# Designing an antibody Fv against a BON domain-containing protein

The target is a BON domain-containing protein from Pirellulaceae.

Target sequence: MIPNPTIDDICRKIETSVQRVASITELRCTNEDGKFVLHGRASSREEALLAGVAARLVPGVQTISSELKVSRS

Starting Fv, numbered sequentially along each chain: VH: QVQLQQPGAELVKPGASVKMSCKASGYTFTKGYITWVKQRPGQGLEWIGDIDADDGETNYNEKFKSKATLTVDTSSSTAYMQLRSLTSEDSAVYYCARAEGYDTLETGGYKYWGQGTSVTVSS VL: DIVLTQSPVSLAVSLGQRATISCRASESLLGIFYNDLYWYQQKPGQAPKLLIYRASNLQSGIPARFSGSGSRTDFTLTIHPVEADDVATYYCQQDYSGPVTFGGGTKLEIK

Modelled complex:
Amino acid sequence: MIPNPTIDDICRKIETSVQRVASITELRCTNEDGKFVLHGRASSREEALLAGVAARLVPGVQTISSELKVSRS
Amino acid sequence: QVQLQQPGAELVKPGASVKMSCKASGYTFTKGYITWVKQRPGQGLEWIGDIDADDGETNYNEKFKSKATLTVDTSSSTAYMQLRSLTSEDSAVYYCARAEGYDTLETGGYKYWGQGTSVTVSS
Amino acid sequence: DIVLTQSPVSLAVSLGQRATISCRASESLLGIFYNDLYWYQQKPGQAPKLLIYRASNLQSGIPARFSGSGSRTDFTLTIHPVEADDVATYYCQQDYSGPVTFGGGTKLEIK
Repeated sequence: MIPNPTIDDICRKIETSVQRVASITELRCTNEDGKFVLHGRASSREEALLAGVAARLVPGVQTISSELKVSRS
Repeated sequence: QVQLQQPGAELVKPGASVKMSCKASGYTFTKGYITWVKQRPGQGLEWIGDIDADDGETNYNEKFKSKATLTVDTSSSTAYMQLRSLTSEDSAVYYCARAEGYDTLETGGYKYWGQGTSVTVSS
Repeated sequence: DIVLTQSPVSLAVSLGQRATISCRASESLLGIFYNDLYWYQQKPGQAPKLLIYRASNLQSGIPARFSGSGSRTDFTLTIHPVEADDVATYYCQQDYSGPVTFGGGTKLEIK
């Protein structure tokens, strides 16, 4: 029997996947109007892009919107 | 439709301060940075700094850190830049600008610009 | 700070011909995914207008006769065919590291 994960379950998987590859502080996943949205602070634009890639690897996530803030060096 | 509205001109005296506005419309103001750019007559473009419209966090070009102060008022969807201790070197057009607001993963660059505020410091 | 050097400072091109504008960066602008280099057009009395983002991507609403190419430190904006509406100053801009910087500009005129 295959479980039906909740939006909260998928967001936790997204957050875990992102934290594995990118340094994002205050990382938080939400679902807004049917889209998963990443929030937090990335240390660079490349880290923000890595976060987006990692989120799309989670099963059930086809699109991700980013509201990650990017610090300047 | 995203718009950034700036006053057209300011005439100021040396040594004074000026505070100029950048009123945003057509998007969620708190999602993104407002950037400020200086252009002296017949000259190129200089980045002054930017401000996170959500929490007011700023990044300054070191050259302008003692000259410019960036603020936001989220209740009016307006960003401000104050220039202090004005000299003739501050006579320029000042633009506000921003990148695409909802999806930084697909584009960068400043897609949206105000029409600029022309500051003239009379000597 | 990353210095962007544009060449030529000005050029004159006949209508229908090709204009080529160079931007050279003092250090590589290539990240993991793309080059963090942008091209703008500015006509007198107007704000800059974004033409090309991330070195080679045409911004929405910009005619296909504008194109960008290059990588790392050497970038090119190409306009082909040149039209009268293209009389402007063109700037490259980087946002890879340090303060955002712009090139010095290249003025395009019709010969």

Every structure and binding outcome described here is computed, not measured.

## The heavy-chain loops

The first step combines heavy K31→R, Y33→D, E57→D and L105→G, and seems, by prediction, to hurt binding. Neither this variant nor the starting design settles into a reliable pose, so contacts cannot explain the difference. The starting design remains the baseline.

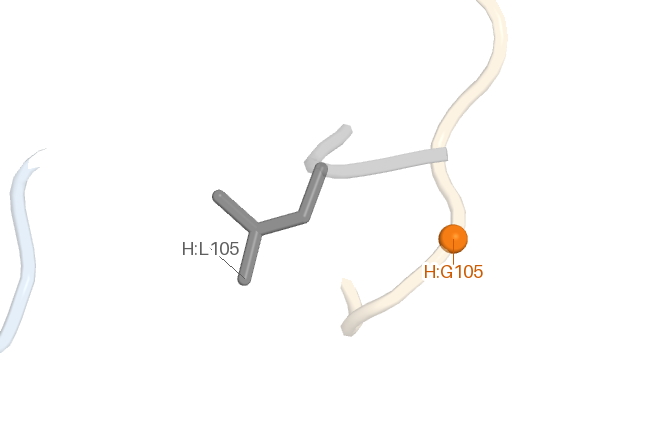
Heavy L105→G with the old binder laid onto the new pose and no target residue near enough to draw; close-ups show old side chains gray, new ones orange and the target blue. In every panel, a dashed line is a polar contact in that particular model; the description keeps to bonds found in a majority of the models.

Introduced together, heavy Y33→Q and E57→D greatly improve predicted binding. A defined pose emerges, in which heavy D57 lies against target R41 and forms a salt bridge, while heavy Q33 makes no lasting contact. The shorter acid may suit this arginine, although it did not rescue the previous combination. Both edits enter the baseline.

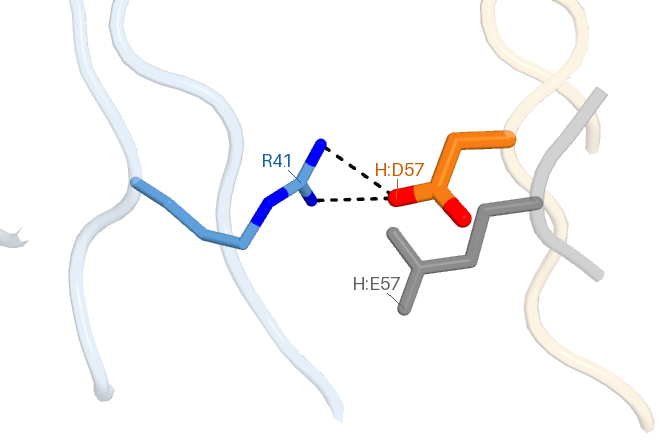
Heavy E57→D beside target R41.

## Charged residues across the two chains

For predicted binding, heavy D55→N with light I32→K is harmful. The neutral amide gives up the salt bridge to target K69, which heavy D52 takes over. Light K32 keeps its backbone hydrogen bond to target E46 but loses the isoleucine's packing on E46 and L50, a helical surface that probably prefers a nonpolar partner. Neither edit is kept.

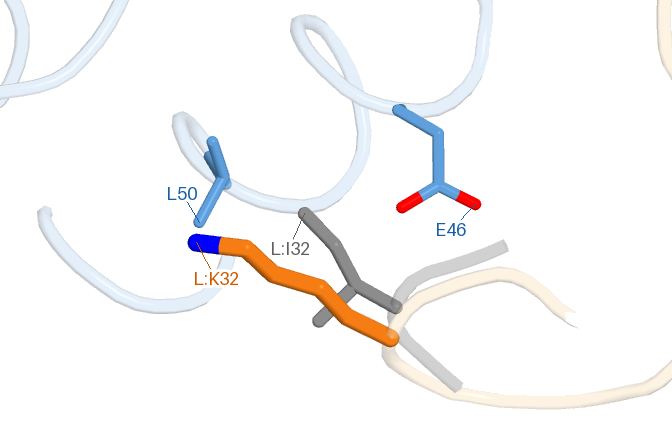
Light I32→K beside target E46 and L50.

Light D95→G and G98→D yield a binder expected to grip less firmly than the baseline. Light D95 bridged target R45 and R72, whereas the new light D98 reaches only R72, and heavy W47 loses its packing on that arginine. Moving the acid along the loop appears to be a poor exchange, and the baseline stands.

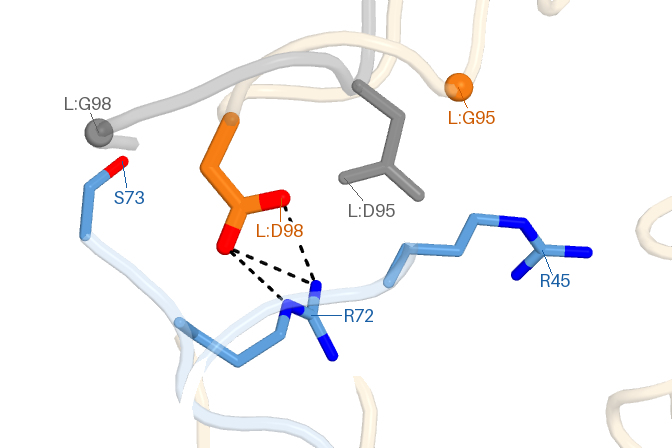
Light D95→G and G98→D with target R45, R72 and S73.

The computed verdict on heavy K31→P, D52→N and Y110→I with light Y34→T is much worsened binding. No reliable pose survives. In the baseline, heavy K31 pairs with target E32 and E67, heavy D52 rests on K69, and light Y34 covers R45 and L49, while heavy Y110 only grazes R72. The blame cannot be divided, and all are discarded.

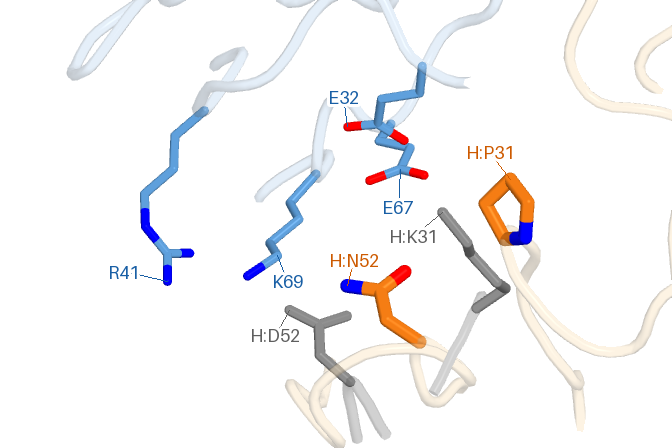
Heavy K31→P and D52→N with target E32, R41, E67 and K69.

The predicted affinity of the heavy D55→N, light V100→S variant comes out far behind the baseline. Heavy D52 again takes over the bridge to target K69, and light S100 skims R72 much as valine did. Two setbacks with heavy N55 suggest that the charge matters, though the contacts do not explain the size of this one.

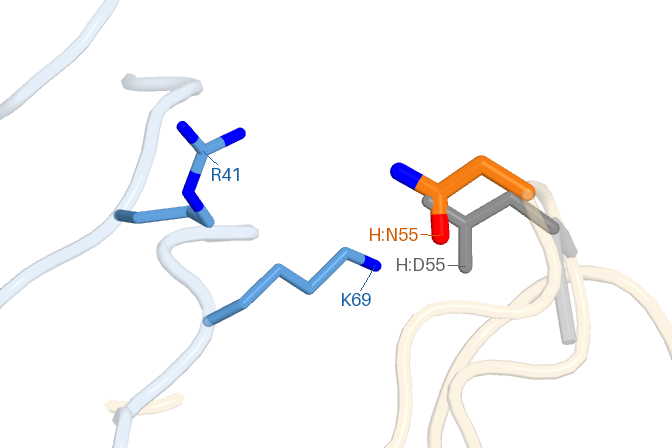
Heavy D55→N near target R41 and K69.

Light Y34→P with D95→A seems not to matter for predicted binding. The tyrosine's packing on target R45 and L49 disappears, as do the aspartate's salt bridges. In their place, the light A95 backbone bonds to target R72, heavy N59 engages V70 and S71, and light I32 reaches L49. These gains may offset the losses, but the baseline is unchanged.

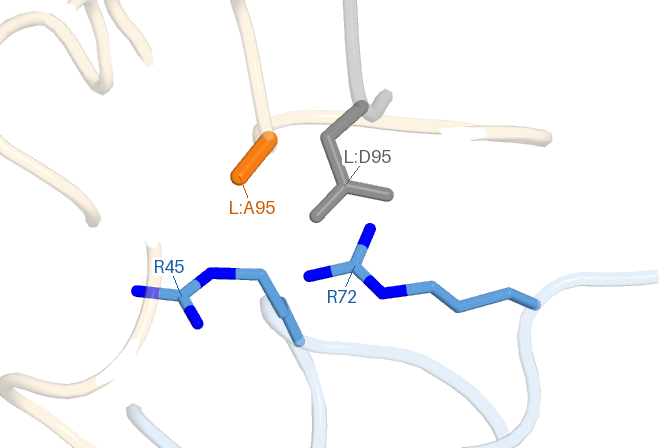
Light D95→A with target R45 and R72.

## Heavy CDR3 between the target's helix and its S66 loop

Heavy L105→Y and T107→P impair predicted binding. The tyrosine retains the leucine's contacts with target L49, G52 and S66 and adds R56, but heavy D103 lets go of S65 and the S66 backbone. The hydroxyl may fit poorly, or the proline may distort the loop. Both edits are dropped.

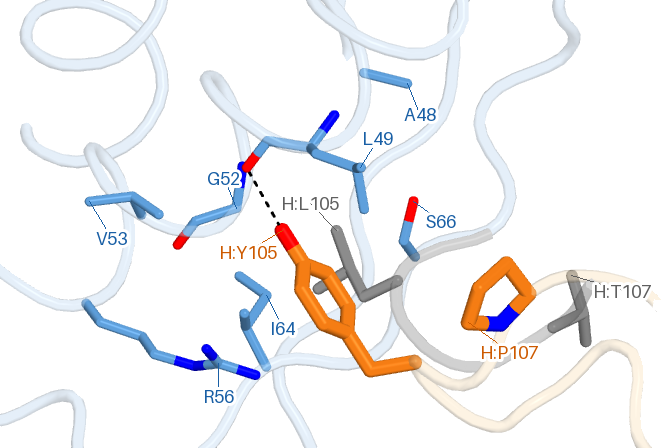
Heavy L105→Y and T107→P with target residues including L49, G52, R56 and S66.

Heavy K31→A with L105→I is very harmful to modelled binding. Alanine cannot pair with target E32 or E67, and the β-branched isoleucine sits on A48 and L49 instead of reaching G52 and S66. The pose shifts, breaking the hydrogen bonds from heavy D103 and T104 to the target S66 backbone. The baseline stays.

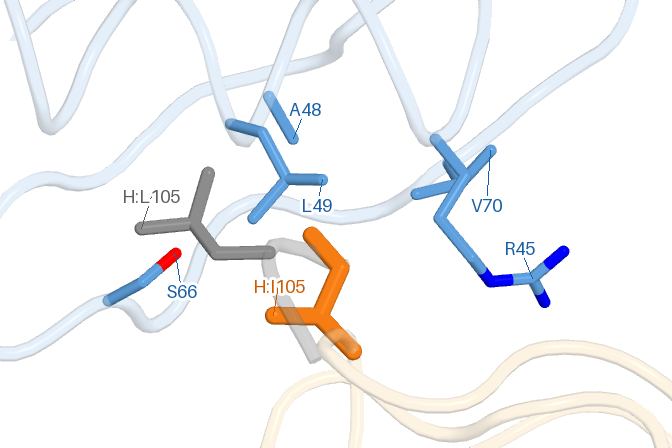
Heavy L105→I, with the old binder laid onto the new pose, near target residues including A48, L49 and S66.

Heavy D103→A and light F33→Y give a binder predicted to hold the target less firmly. Alanine abandons target S65 and S66, and neighbouring heavy T104 loses its bonds to the S66 backbone. Light Y33 keeps target L49 but not V53, perhaps because a hydroxyl is unwelcome on this nonpolar patch. Neither edit is retained.

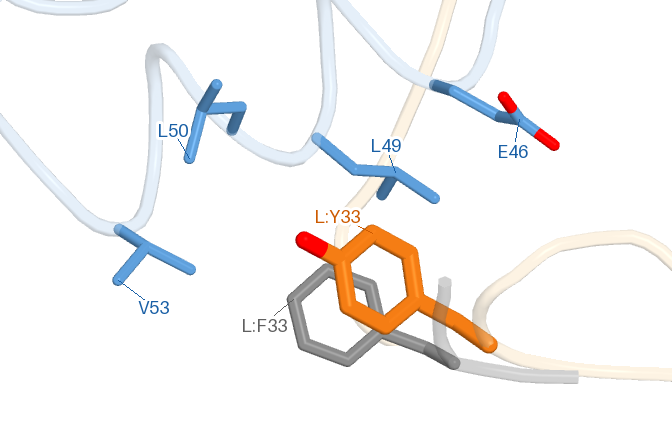
Light F33→Y with target E46, L49, L50 and V53.

For heavy D57→T with L105→R, the computed verdict is weaker binding. Threonine cannot form the salt bridge to target R41, and the arginine finds no stable partner where leucine touched L49, G52 and S66. The pose moves and heavy D103 releases S66. A charge probably suits this largely nonpolar site poorly, and the baseline stands.

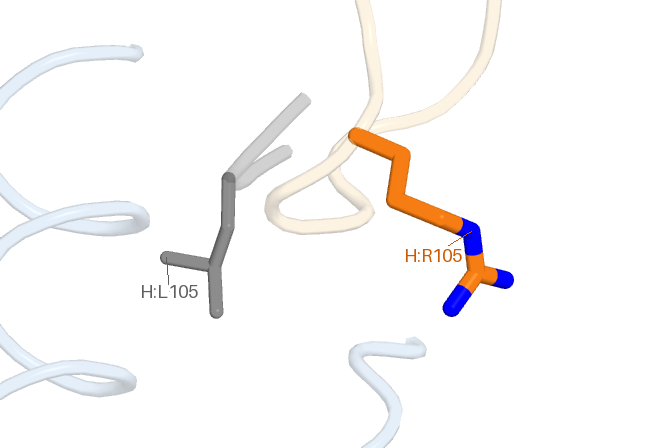
Heavy L105→R, with the old binder laid onto the new pose and no target residue near enough to draw.

The heavy L105→F, light V100→I variant comes out ahead in predicted affinity. The phenyl ring leaves target L49 and lies across G52, I64, S65 and S66, plausibly using the space beside a glycine. The larger light I100 now packs against target R72, which also gains a hydrogen bond from heavy Q33, while heavy N59 engages V70 and S71. Both edits join the baseline.

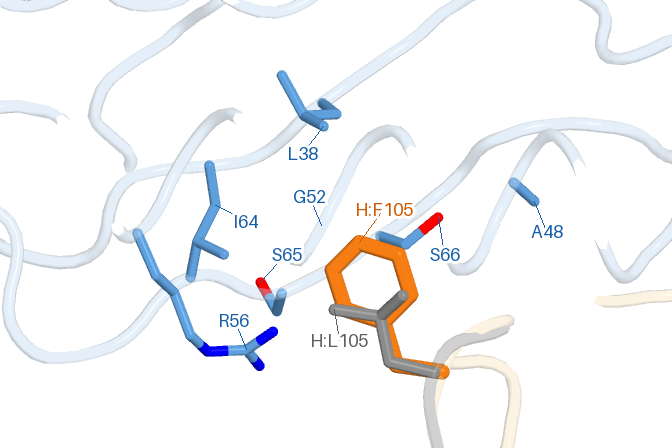
Heavy L105→F with target residues including G52, I64, S65 and S66.

## The target segment from I64 to R72

Heavy D52→F with T104→I seems to leave predicted binding about the same. Phenylalanine still rests on target K69, without the salt bridge. Isoleucine keeps the backbone bonds to target R45 and S66, and trades the hydroxyl's bonds to S66 and L68 for packing on A48 and L49. Polar losses and nonpolar gains may cancel, and the pair is not adopted.

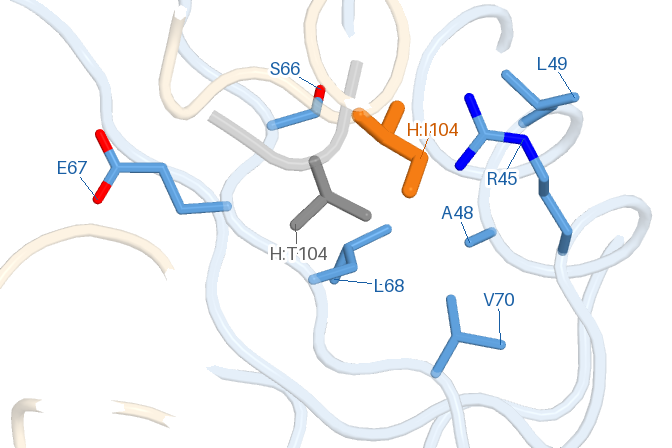
Heavy T104→I with target residues including R45, A48, L49, S66 and L68.

Heavy Q33→Y, D52→F and E106→D, together with light N57→S, improve predicted binding. The restored heavy Y33 exchanges a hydrogen bond to target R72 for packing on K69 and a bond to the V70 backbone. Heavy F52 spreads over target E67, L68 and K69, so aromatic rings now flank the lysine. Heavy D106 bridges to target R45 and touches L49, where glutamate made no lasting contact. Light S57, like the asparagine before it, stays off the target. No edit can be credited alone, and all enter the baseline.

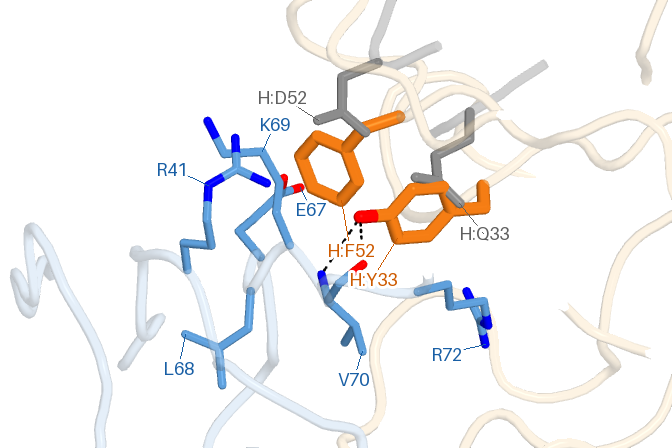
Heavy D52→F and Q33→Y with target residues including E67, L68, K69 and V70.

Heavy A99→G, D103→N, F105→L and T107→Y are harmful to predicted binding. In this baseline, heavy F105 nestles among target L38, A48, A51, G52, I64, S65, S66 and L68, whereas leucine merely brushes L49 and G52. Heavy N103 loses the backbone bond to target S66, and heavy positions 99 and 107 make little or no contact either way. The emptied pocket is a likely cause, and the edits are discarded.

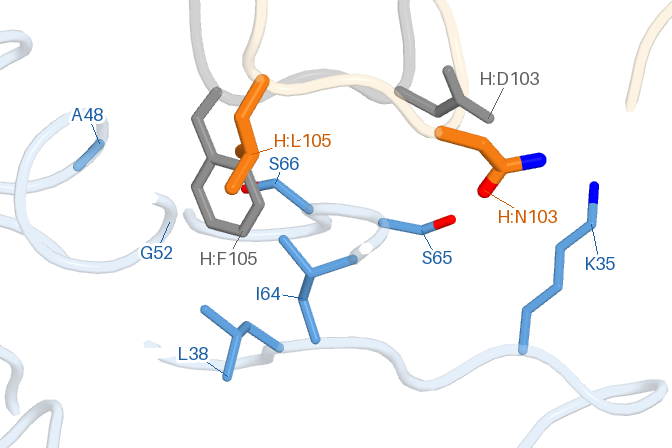
Heavy F105→L and D103→N with target residues including L38, A48, G52, I64 and S66.

## What the target wants from a binder

The best design carries heavy D52→F, E57→D, L105→F and E106→D with light N57→S and V100→I. It is predicted to bind far better than the start, through a confidently modelled interface.

Final sequence: VH: QVQLQQPGAELVKPGASVKMSCKASGYTFTKGYITWVKQRPGQGLEWIGDIFADDGDTNYNEKFKSKATLTVDTSSSTAYMQLRSLTSEDSAVYYCARAEGYDTFDTGGYKYWGQGTSVTVSS VL: DIVLTQSPVSLAVSLGQRATISCRASESLLGIFYNDLYWYQQKPGQAPKLLIYRASSLQSGIPARFSGSGSRTDFTLTIHPVEADDVATYYCQQDYSGPITFGGGTKLEIK

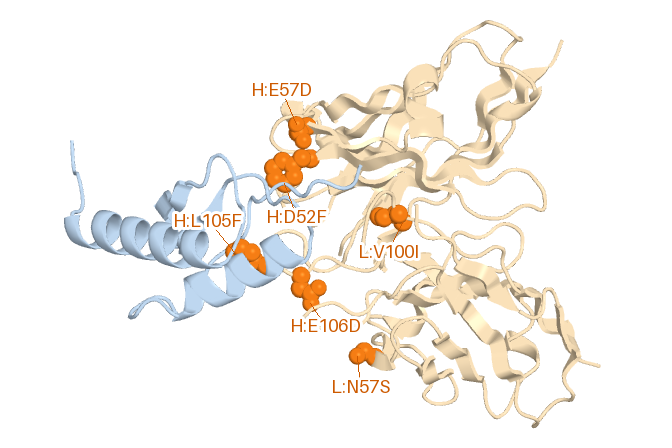
The final complex, with the target pale blue, the binder pale orange and side chains that differ from the start as orange spheres.

The predictions favor phenylalanine at heavy 105, filling the pocket between the target's helix and its I64–L68 segment, with heavy D103 holding the S66 backbone alongside. They favor acids facing the target's basic residues: heavy D57 for R41, heavy D55 for K69, heavy D106 and light D36 for R45, heavy D50 for R72, and light D95 for both R45 and R72. Heavy K31 supplies the opposite charge for target E67.

Nonpolar packing completes the modelled interface. Heavy Y33 and F52 cover target K69, heavy W47 and light I100 meet R72, and light I32, F33 and Y34 lie along the helix around L49, L50 and V53.

Because the edits always came in groups, the cautions are inferences. The predictions disfavor replacing heavy K31 or D103, neutralizing heavy D55 or D57, placing a smaller, charged or hydroxyl-bearing side chain at heavy 105, and adding polarity at light 32, 33 or 100. Heavy T104, light Y34 and light D95 appear more negotiable when other contacts compensate.